# Antibody mutations against a MORN repeat variant

The antibody Fv studied here covers a stretch of strands and adjoining loops on a MORN repeat variant from Salipaludibacillus aurantiacus. This surface mixes charged and polar side chains with nonpolar patches.

Target sequence: MVKYNVVKIEYHDKNGKKIKFDCQDVELFDNTPEYTGYWSAERVTYKDFRLTEKNRSQFIFYTDQHIRLEGRGAVQSNGQNGYSIIGEGELVRK

Starting design: VH: EVQLVESGGGLVQPGGSLRLSCAASGYTFSFSSMNWVRQAPGKGLEWVGDIFARLGSTNYNQNFKDRFTISRDKSKNTAYLQMNSLRAEDTAVYYCARPIPKSSHGRALLYWGQGTLVTVSS VL: DIQMTQSPSSLSASVGDRVTITCRASESLYYSGRNYLNWFQQKPGKAPKLLIYSASTLQSGVPSRFSGSGSGTDFTLTISSLQPEDFATYYCHQSRSNVDAFGQGTKVEIK

The two are predicted to dock like this:
Amino acid sequence: MVKYNVVKIEYHDKNGKKIKFDCQDVELFDNTPEYTGYWSAERVTYKDFRLTEKNRSQFIFYTDQHIRLEGRGAVQSNGQNGYSIIGEGELVRK
Amino acid sequence: EVQLVESGGGLVQPGGSLRLSCAASGYTFSFSSMNWVRQAPGKGLEWVGDIFARLGSTNYNQNFKDRFTISRDKSKNTAYLQMNSLRAEDTAVYYCARPIPKSSHGRALLYWGQGTLVTVSS
Amino acid sequence: DIQMTQSPSSLSASVGDRVTITCRASESLYYSGRNYLNWFQQKPGKAPKLLIYSASTLQSGVPSRFSGSGSGTDFTLTISSLQPEDFATYYCHQSRSNVDAFGQGTKVEIK
Repeated sequence: MVKYNVVKIEYHDKNGKKIKFDCQDVELFDNTPEYTGYWSAERVTYKDFRLTEKNRSQFIFYTDQHIRLEGRGAVQSNGQNGYSIIGEGELVRK
Repeated sequence: EVQLVESGGGLVQPGGSLRLSCAASGYTFSFSSMNWVRQAPGKGLEWVGDIFARLGSTNYNQNFKDRFTISRDKSKNTAYLQMNSLRAEDTAVYYCARPIPKSSHGRALLYWGQGTLVTVSS
Repeated sequence: DIQMTQSPSSLSASVGDRVTITCRASESLYYSGRNYLNWFQQKPGKAPKLLIYSASTLQSGVPSRFSGSGSGTDFTLTISSLQPEDFATYYCHQSRSNVDAFGQGTKVEIK
């Protein structure tokens, strides 16, 4: 499993509008080599986050080590702790 | 090897209902989405909708949202298309299709089933 | 919703000809370094076959005479030297949004 500290997230809202925001304490987990395509971003908290439970988007993650990762995912609510983004297919670095 | 097999097509009267199945094998079903695409005789391809198998999240072509429902059963590695209030214009071959694994490229539909024919006629 | 328009609707060509098919989207298909435009080939009675994804990336096993180009709203599929097995209908497809769309198709026929 590889872990990244995410500093910025980009996504499209339900209307297709591109949203980019800075974030703190967001961790991106990629379960390689055993589970290619199994990944999640955790503790996504942002007051103006425009996606809710089961909504899907194309996500771009910018890490504190200047690595860019991309994948399709769906939002899962964690109650009081914000959201998870659950990966749909493989996370791709670049 | 990825295999997709549609079933459940047949002849149905206008106003009727039909459920199509797409049995999947050769990959981890829950990590991907399943798409339904239809093609009326002599016409082009029309995307119906999809489902993300793990969470059950769906998206629909607006033309079908009030009459068609996509679902899945993870224990059977099977997606379903429930079609209600069928009309003659719904006569088509219905395909299921799965995207390439690299989700950063979107829904490039790489794997297709053989299709199942639905005929809506009196 | 993103509308997809292909041109021409049909064409007649001979073996060895260079064939060009165009596709226009009502909104840009570009998002953060990728164009979410795919091309499919379909023969009668068969399921569609993916040829090109992300506008210009050739799918494994597809002959190199097929190529894709374009960005934003305007895209082109080119067959550099048409072969007998290439007589088929071709579709463009967008997958940038959560609601996909196909073009209406282009039928390539023997002259």

Binder residues are marked HC (heavy chain) or LC (light chain), and unmarked residues belong to the target. Numbering runs sequentially along each chain, not by an antibody scheme. Every structure and outcome here is a computed prediction, with nothing measured in a lab.

Each candidate is made from the baseline, the best design so far. Its mutations carry forward only if it beats that baseline.

## HC R54K

HC Arg54, in CDR-H2, rests against Ile86. Is a candidate with lysine here predicted to be at least as good as the baseline?

Result: No, it falls short. Lysine still reaches Ile86, but hydrogen bonds from HC Asn59 to Arg56 and LC Ser32 to Glu10 disappear. Positive charge alone apparently cannot replace arginine.

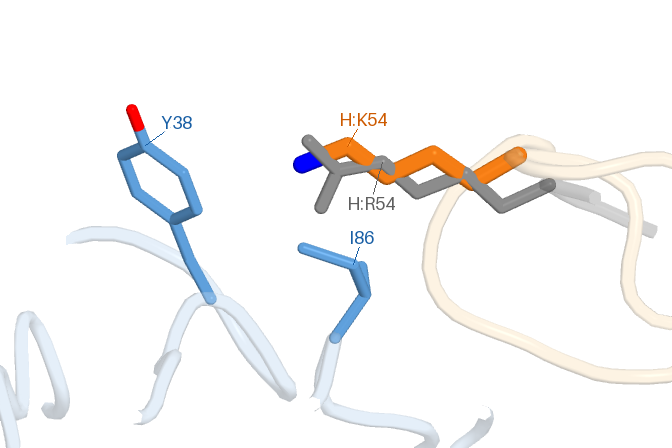
HC R54K beside Tyr38 and Ile86, with the old side chain gray, the new one orange and target residues blue. Dashes in these pictures mark polar contacts in a single prediction; only those that persist from model to model count as bonds in the text.

## LC R34H

LC Arg34, in CDR-L1, forms a salt bridge with Glu70. Where does the histidine candidate land relative to the baseline?

Result: Above it in the prediction, so it becomes the baseline. Histidine hydrogen-bonds to Glu70. A shorter, mostly neutral side chain may suit a site that also holds the positive Lys94.

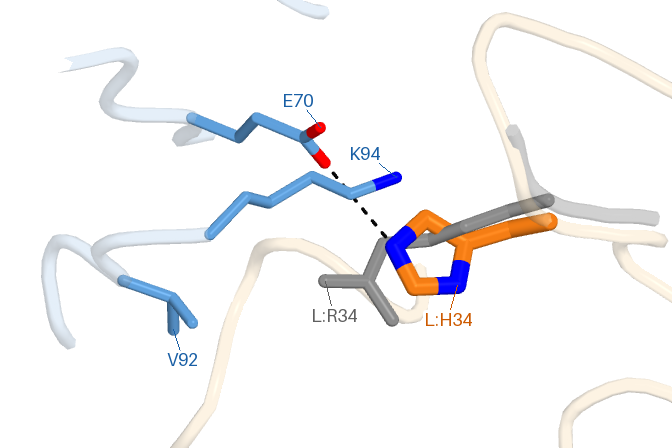
LC R34H with Glu70, Val92 and Lys94.

## HC S57A and LC S32T

HC Ser57, in CDR-H2, touches Lys54 and Arg56 and hydrogen-bonds to the Lys54 backbone. LC Ser32, in CDR-L1, touches Ile60 and hydrogen-bonds to Glu10 and Arg68. Would these mutations leave predicted binding unaffected?

Result: No, predicted binding rises, and both carry forward. HC Ala57 keeps the packing and trades the Lys54 bond for one from its own backbone to Arg56. LC Thr32 retains only Ile60. Elsewhere, HC Arg107 no longer sits close to Arg56, possibly easing repulsion. Neither mutation can be credited alone.

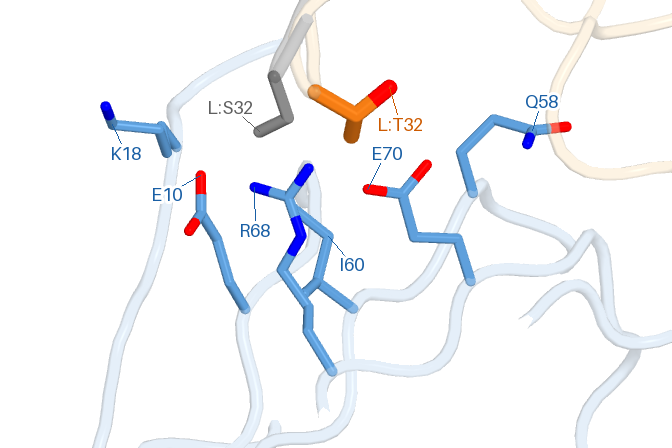
LC S32T with Glu10, Gln58, Ile60, Arg68 and Glu70.

## HC F31G

HC Phe31, in CDR-H1, lies against Thr36, Gly37 and Tyr38 and shares a backbone hydrogen bond with Gly89. Does glycine at least match the baseline?

Result: No, it is predicted to fall short. The backbone bond survives, but the side-chain packing vanishes, suggesting that covering this target loop matters.

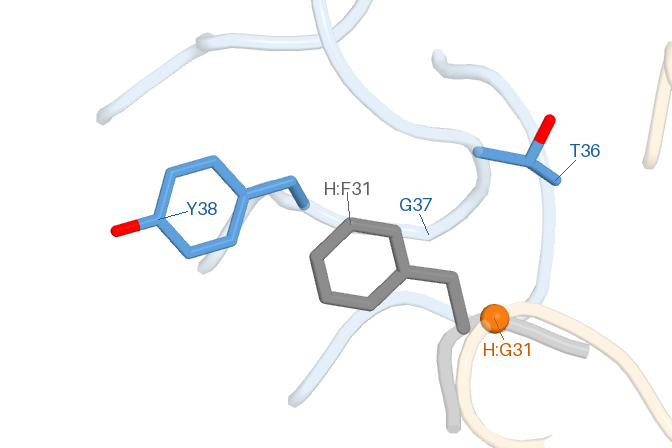
HC F31G with Thr36, Gly37 and Tyr38.

## HC R107T

HC Arg107, in CDR-H3, lies against Arg72 despite their like charges. Where does threonine place the candidate?

Result: Far below the baseline in the prediction. Threonine only grazes Arg72, and Arg56 loses its hydrogen bond with HC Asn59 and its packing with LC Asn98. Arginine's reach may be worth more than the repulsion costs.

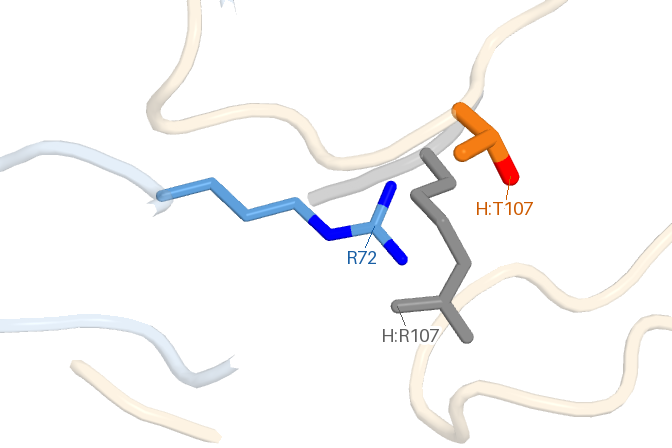
HC R107T with Arg72.

## HC F31L

The HC Phe31 ring covers Thr36, Gly37 and Tyr38. Is it true that leucine would leave predicted binding unaffected?

Result: Yes, essentially, and the baseline keeps phenylalanine. Leucine preserves the same packing and the Gly89 bond, so hydrophobic bulk seems sufficient without an aromatic ring.

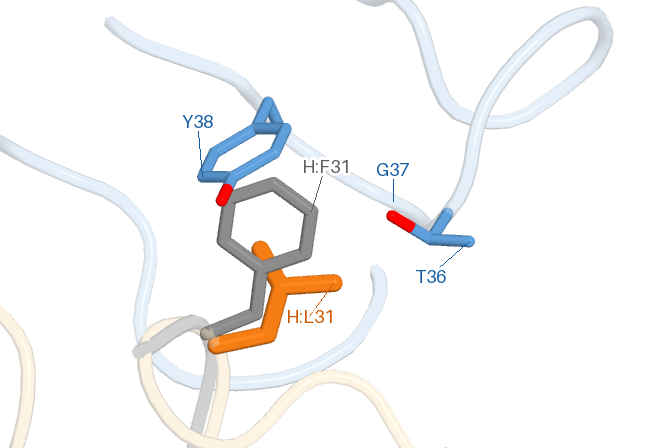
HC F31L with Thr36, Gly37 and Tyr38.

## LC H34R and LC Y36S

In CDR-L1, LC His34 now hydrogen-bonds to Glu70 and Lys94, while LC Tyr36 leans on Gln58. Does this candidate meet the baseline's standard?

Result: No, it is predicted to do worse. Arginine restores the Glu70 salt bridge but sits near Lys94, and serine makes no lasting contact. Repulsion, the missing ring or both could be responsible.

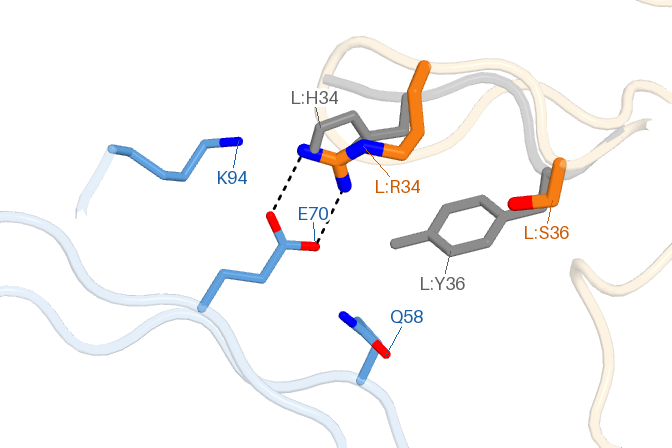
LC H34R and LC Y36S with Gln58, Glu70 and Lys94.

## HC R54N

In this baseline, HC Arg54 spans Tyr38 and Ile86. Where does the asparagine candidate land?

Result: Far below the baseline, as modelled. Asparagine loses Tyr38 and hardly reaches Ile86. It is probably too short and polar to cover this patch.

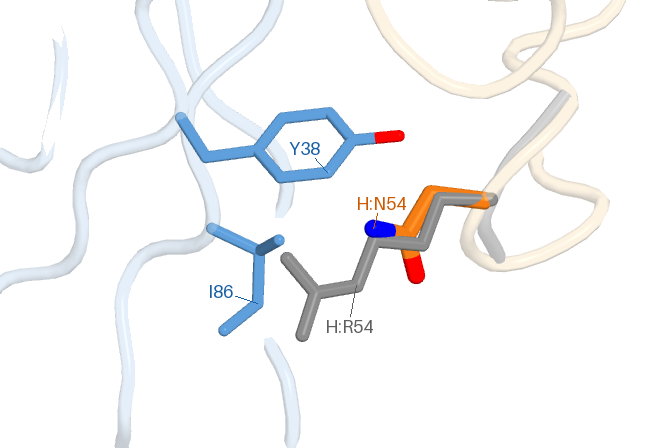
HC R54N with Tyr38 and Ile86.

## HC F52V and HC S104Y

HC Phe52, in CDR-H2, sits on Ala74, Ile86 and Glu88. HC Ser104, in CDR-H3, meets Glu70 and Val92. Would predicted binding stay the same with valine and tyrosine, respectively?

Result: No, predicted binding drops sharply. The antibody cannot be placed reliably, so its new contacts are unknown. Valine may leave a gap, or tyrosine may crowd its site.

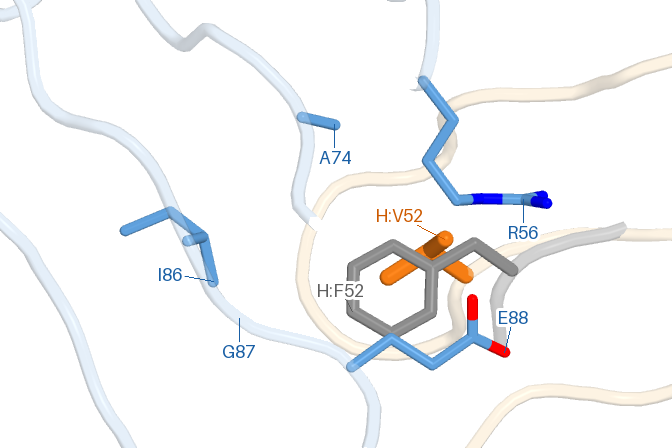
HC F52V with Arg56, Ala74, Ile86, Gly87 and Glu88.

## HC S103R and LC Y36F

HC Ser103, in CDR-H3, nestles against Gly71, Arg72 and Gly89, with hydrogen bonds to Gln58 and the backbones of Arg72, Glu88 and Glu90. LC Tyr36 touches Gln58. Is this candidate at least as good as the baseline?

Result: No, it is predicted to fall far short. Arginine merely brushes Glu90, phenylalanine has no stable contact, and neighboring CDR-H3 residues lose packing against Glu70, Glu90 and Val92. Arginine may be too large for the site, though both mutations could contribute.

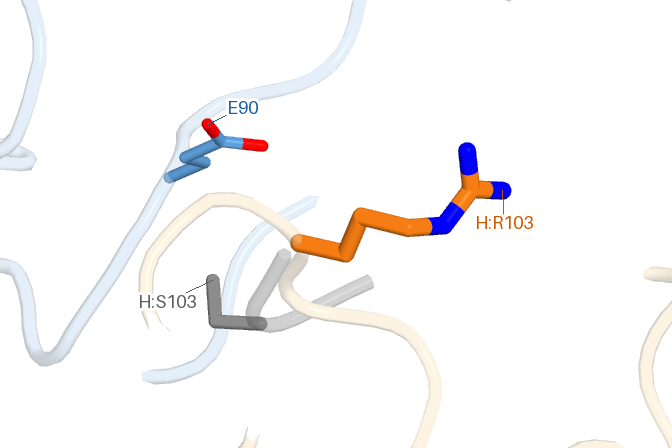
HC S103R near Glu90, with the old binder superimposed on the new pose.

## HC S103P and LC Y36F

HC Ser103 hydrogen-bonds to the target backbone around Arg72 and Glu90, and LC Tyr36 rests on Gln58. Where does pairing proline with phenylalanine land?

Result: Above the baseline in the prediction, and both mutations carry forward. Proline fits against Arg72 and Gly89 without serine's hydrogen bonds, while phenylalanine skims Gln58. The previous candidate shares LC Y36F, so proline is favored over arginine, perhaps because it is compact and stiffens the loop. The gain over the baseline still belongs to the pair.

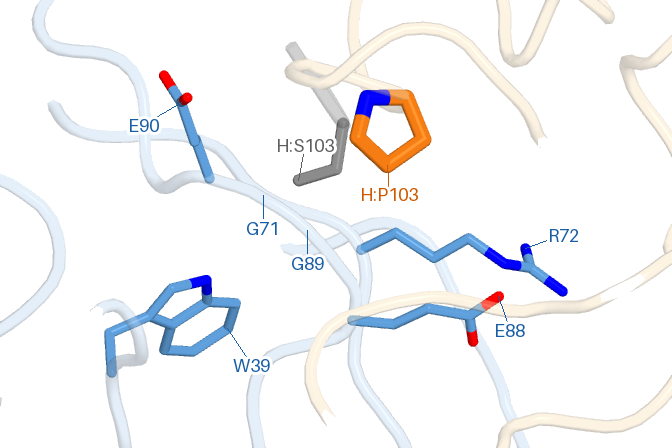
HC S103P with Trp39, Gly71, Arg72, Glu88, Gly89 and Glu90.

## HC P103D and HC S104N

HC Pro103 touches Arg72 and Gly89. HC Ser104 meets Glu70 and Gly71, and its backbone hydrogen-bonds to Gln58. Would these mutations leave predicted binding unchanged?

Result: No, predicted binding falls steeply. Aspartate makes only a backbone hydrogen bond to Glu90, asparagine scarcely meets Gly71 and Glu90, and HC His105 loses its bond to Glu70. Negative charge among the target's glutamates, or added bulk, may displace the loop.

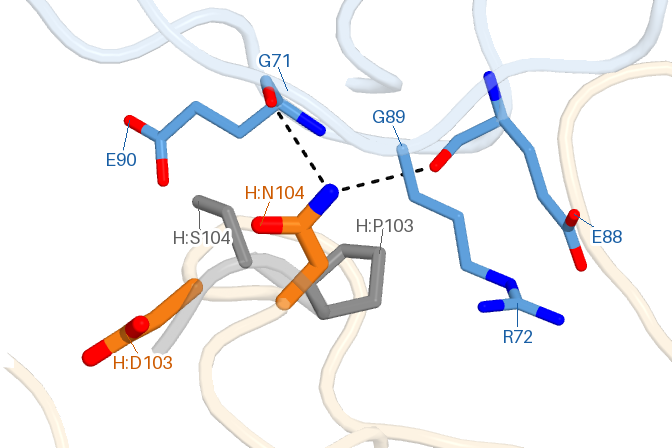
HC P103D and HC S104N near Gly71, Arg72 and Glu88 to Glu90, with the old binder superimposed on the new pose.

## HC R54T and HC G56Y

In CDR-H2, HC Arg54 covers Tyr38 and Ile86, while HC Gly56 just brushes the target's Lys54. Does this candidate hold its own against the baseline?

Result: No, it is predicted to be far worse. No dependable arrangement of the complex emerges, so contacts cannot explain the result. Losing arginine is a plausible cause, but the tyrosine may also hurt.

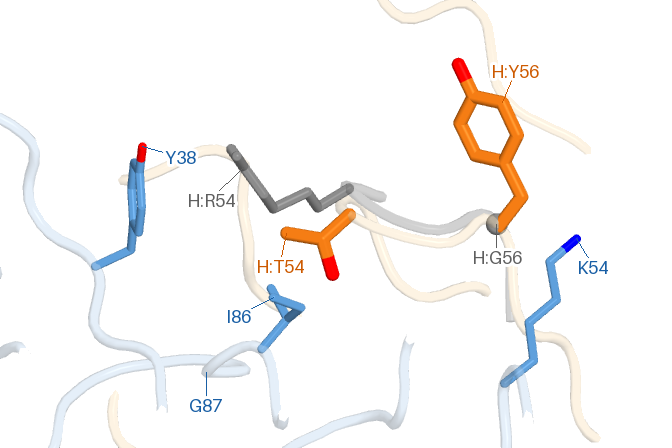
HC R54T and HC G56Y near Tyr38, Lys54, Ile86 and Gly87, with the candidate superimposed on the earlier pose.

## HC F31W

HC Phe31 now contacts Thr36 and Tyr38 and keeps its Gly89 backbone bond. Where does tryptophan stand relative to the baseline?

Result: Below it, as computed. Tryptophan retains these contacts and adds Gly37, but CDR-H3 packing shifts from Arg72, Glu90 and Val92 toward Glu70 and Gly71. The larger ring may alter how the antibody sits.

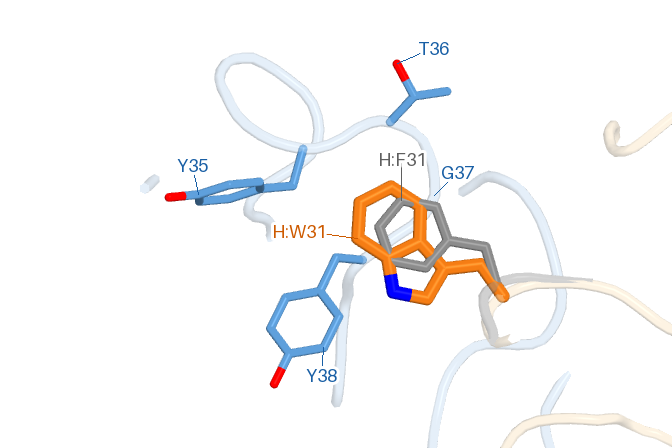
HC F31W with Tyr35, Thr36, Gly37 and Tyr38.

## LC T32M and LC H34N

LC Thr32 hydrogen-bonds to Gln58 and touches Ile60, and LC His34 hydrogen-bonds to Glu70. Is predicted binding indifferent to these mutations?

Result: No, it is expected to drop greatly. Methionine spreads over Glu10, Tyr11, His12, Gln58 and Ile60, but asparagine holds no steady contact and CDR-H3 packing shifts. The lost Glu70 bond or methionine's bulk could be the cause.

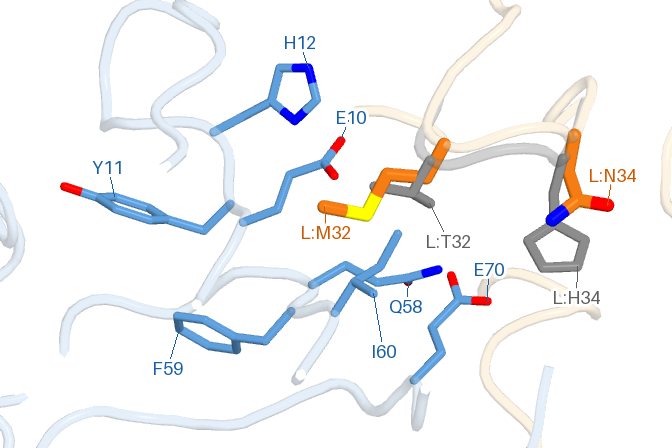
LC T32M and LC H34N with Glu10 to His12, Gln58 to Ile60, and Glu70.

## HC R54I

HC Arg54 lies across the largely nonpolar Tyr38 and Ile86. Does isoleucine clear the bar set by the baseline?

Result: No, it is predicted to miss by a wide margin. Isoleucine keeps Ile86 but loses Tyr38, and CDR-H3 contacts rearrange. Since lysine and asparagine also fare worse, this site seems to favor arginine's length together with its flat, charged tip.

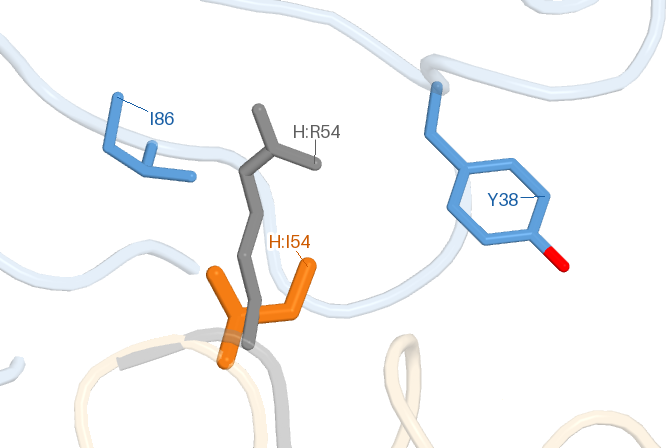
HC R54I with Tyr38 and Ile86.

## HC K102T

HC Lys102, in CDR-H3, runs along Glu90 and Val92. Where does the threonine candidate land?

Result: Far below the baseline in the prediction. Threonine hydrogen-bonds to Glu90 but gives up Val92, and CDR-H2 loses packing at Lys54, Ala74 and Gln76. Lysine's long chain and positive charge probably suit this acidic loop better.

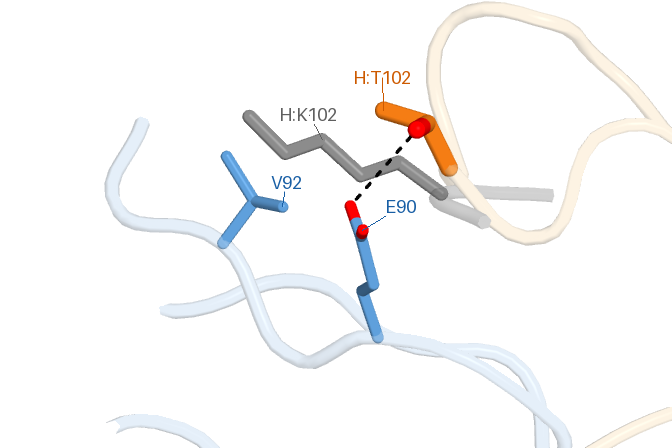
HC K102T with Glu90 and Val92.

## LC F36T

LC Phe36 makes only glancing contact with Gln58. Would threonine leave predicted binding unaffected?

Result: No, predicted binding drops. Threonine has no persistent target contact, and HC Pro103 moves off Arg72 and Gly89. The ring may support CDR-H3 indirectly, which would also fit the earlier serine candidate.

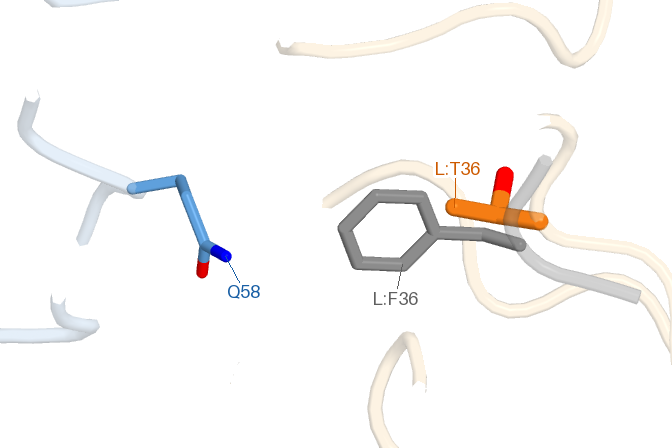
LC F36T with Gln58.

## The design with HC S57A, HC S103P, LC S32T, LC R34H and LC Y36F

The best design overall carries these five mutations. It is predicted to be far better than the start, and its interface is modelled with confidence.

Final design: VH: EVQLVESGGGLVQPGGSLRLSCAASGYTFSFSSMNWVRQAPGKGLEWVGDIFARLGATNYNQNFKDRFTISRDKSKNTAYLQMNSLRAEDTAVYYCARPIPKPSHGRALLYWGQGTLVTVSS VL: DIQMTQSPSSLSASVGDRVTITCRASESLYYTGHNFLNWFQQKPGKAPKLLIYSASTLQSGVPSRFSGSGSGTDFTLTISSLQPEDFATYYCHQSRSNVDAFGQGTKVEIK

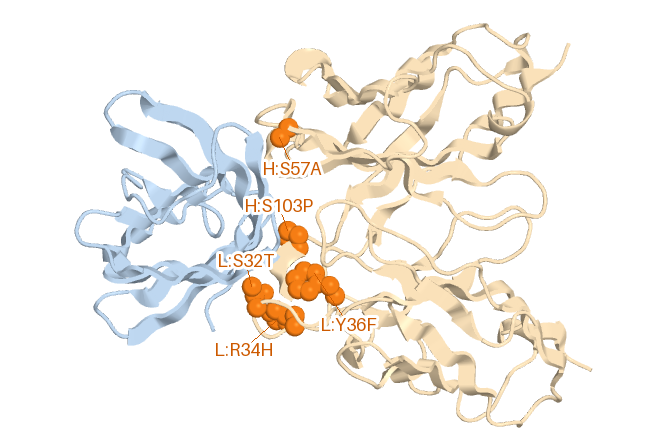
The whole final complex, with the target pale blue, the binder pale orange and side chains that differ from the start as orange spheres.

## What this target wants from a binder

Around Tyr38 and Ile86, the predictions favor phenylalanine or leucine at HC 31 and arginine at HC 54. HC Phe52 and HC Leu55 cover Ala74 and Ile86, and HC Asp50 pairs with Arg56, although none of those three is tested alone.

In CDR-H3, they favor lysine at HC 102 along Glu90 and Val92, and arginine at HC 107 against Arg72. Compact proline and serine appear to suit HC 103 and HC 104, on the evidence of paired mutations. In the light chain, they favor histidine at LC 34 for Glu70 and an aromatic ring at LC 36. HC Ala57 and LC Thr32 are supported only as a pair.

The predictions argue against glycine or tryptophan at HC 31, replacing the long basic side chains at HC 54, HC 102 and HC 107, and removing the LC 36 ring. More tentatively, they disfavor bulk or charge at HC 103 and larger side chains at HC 104.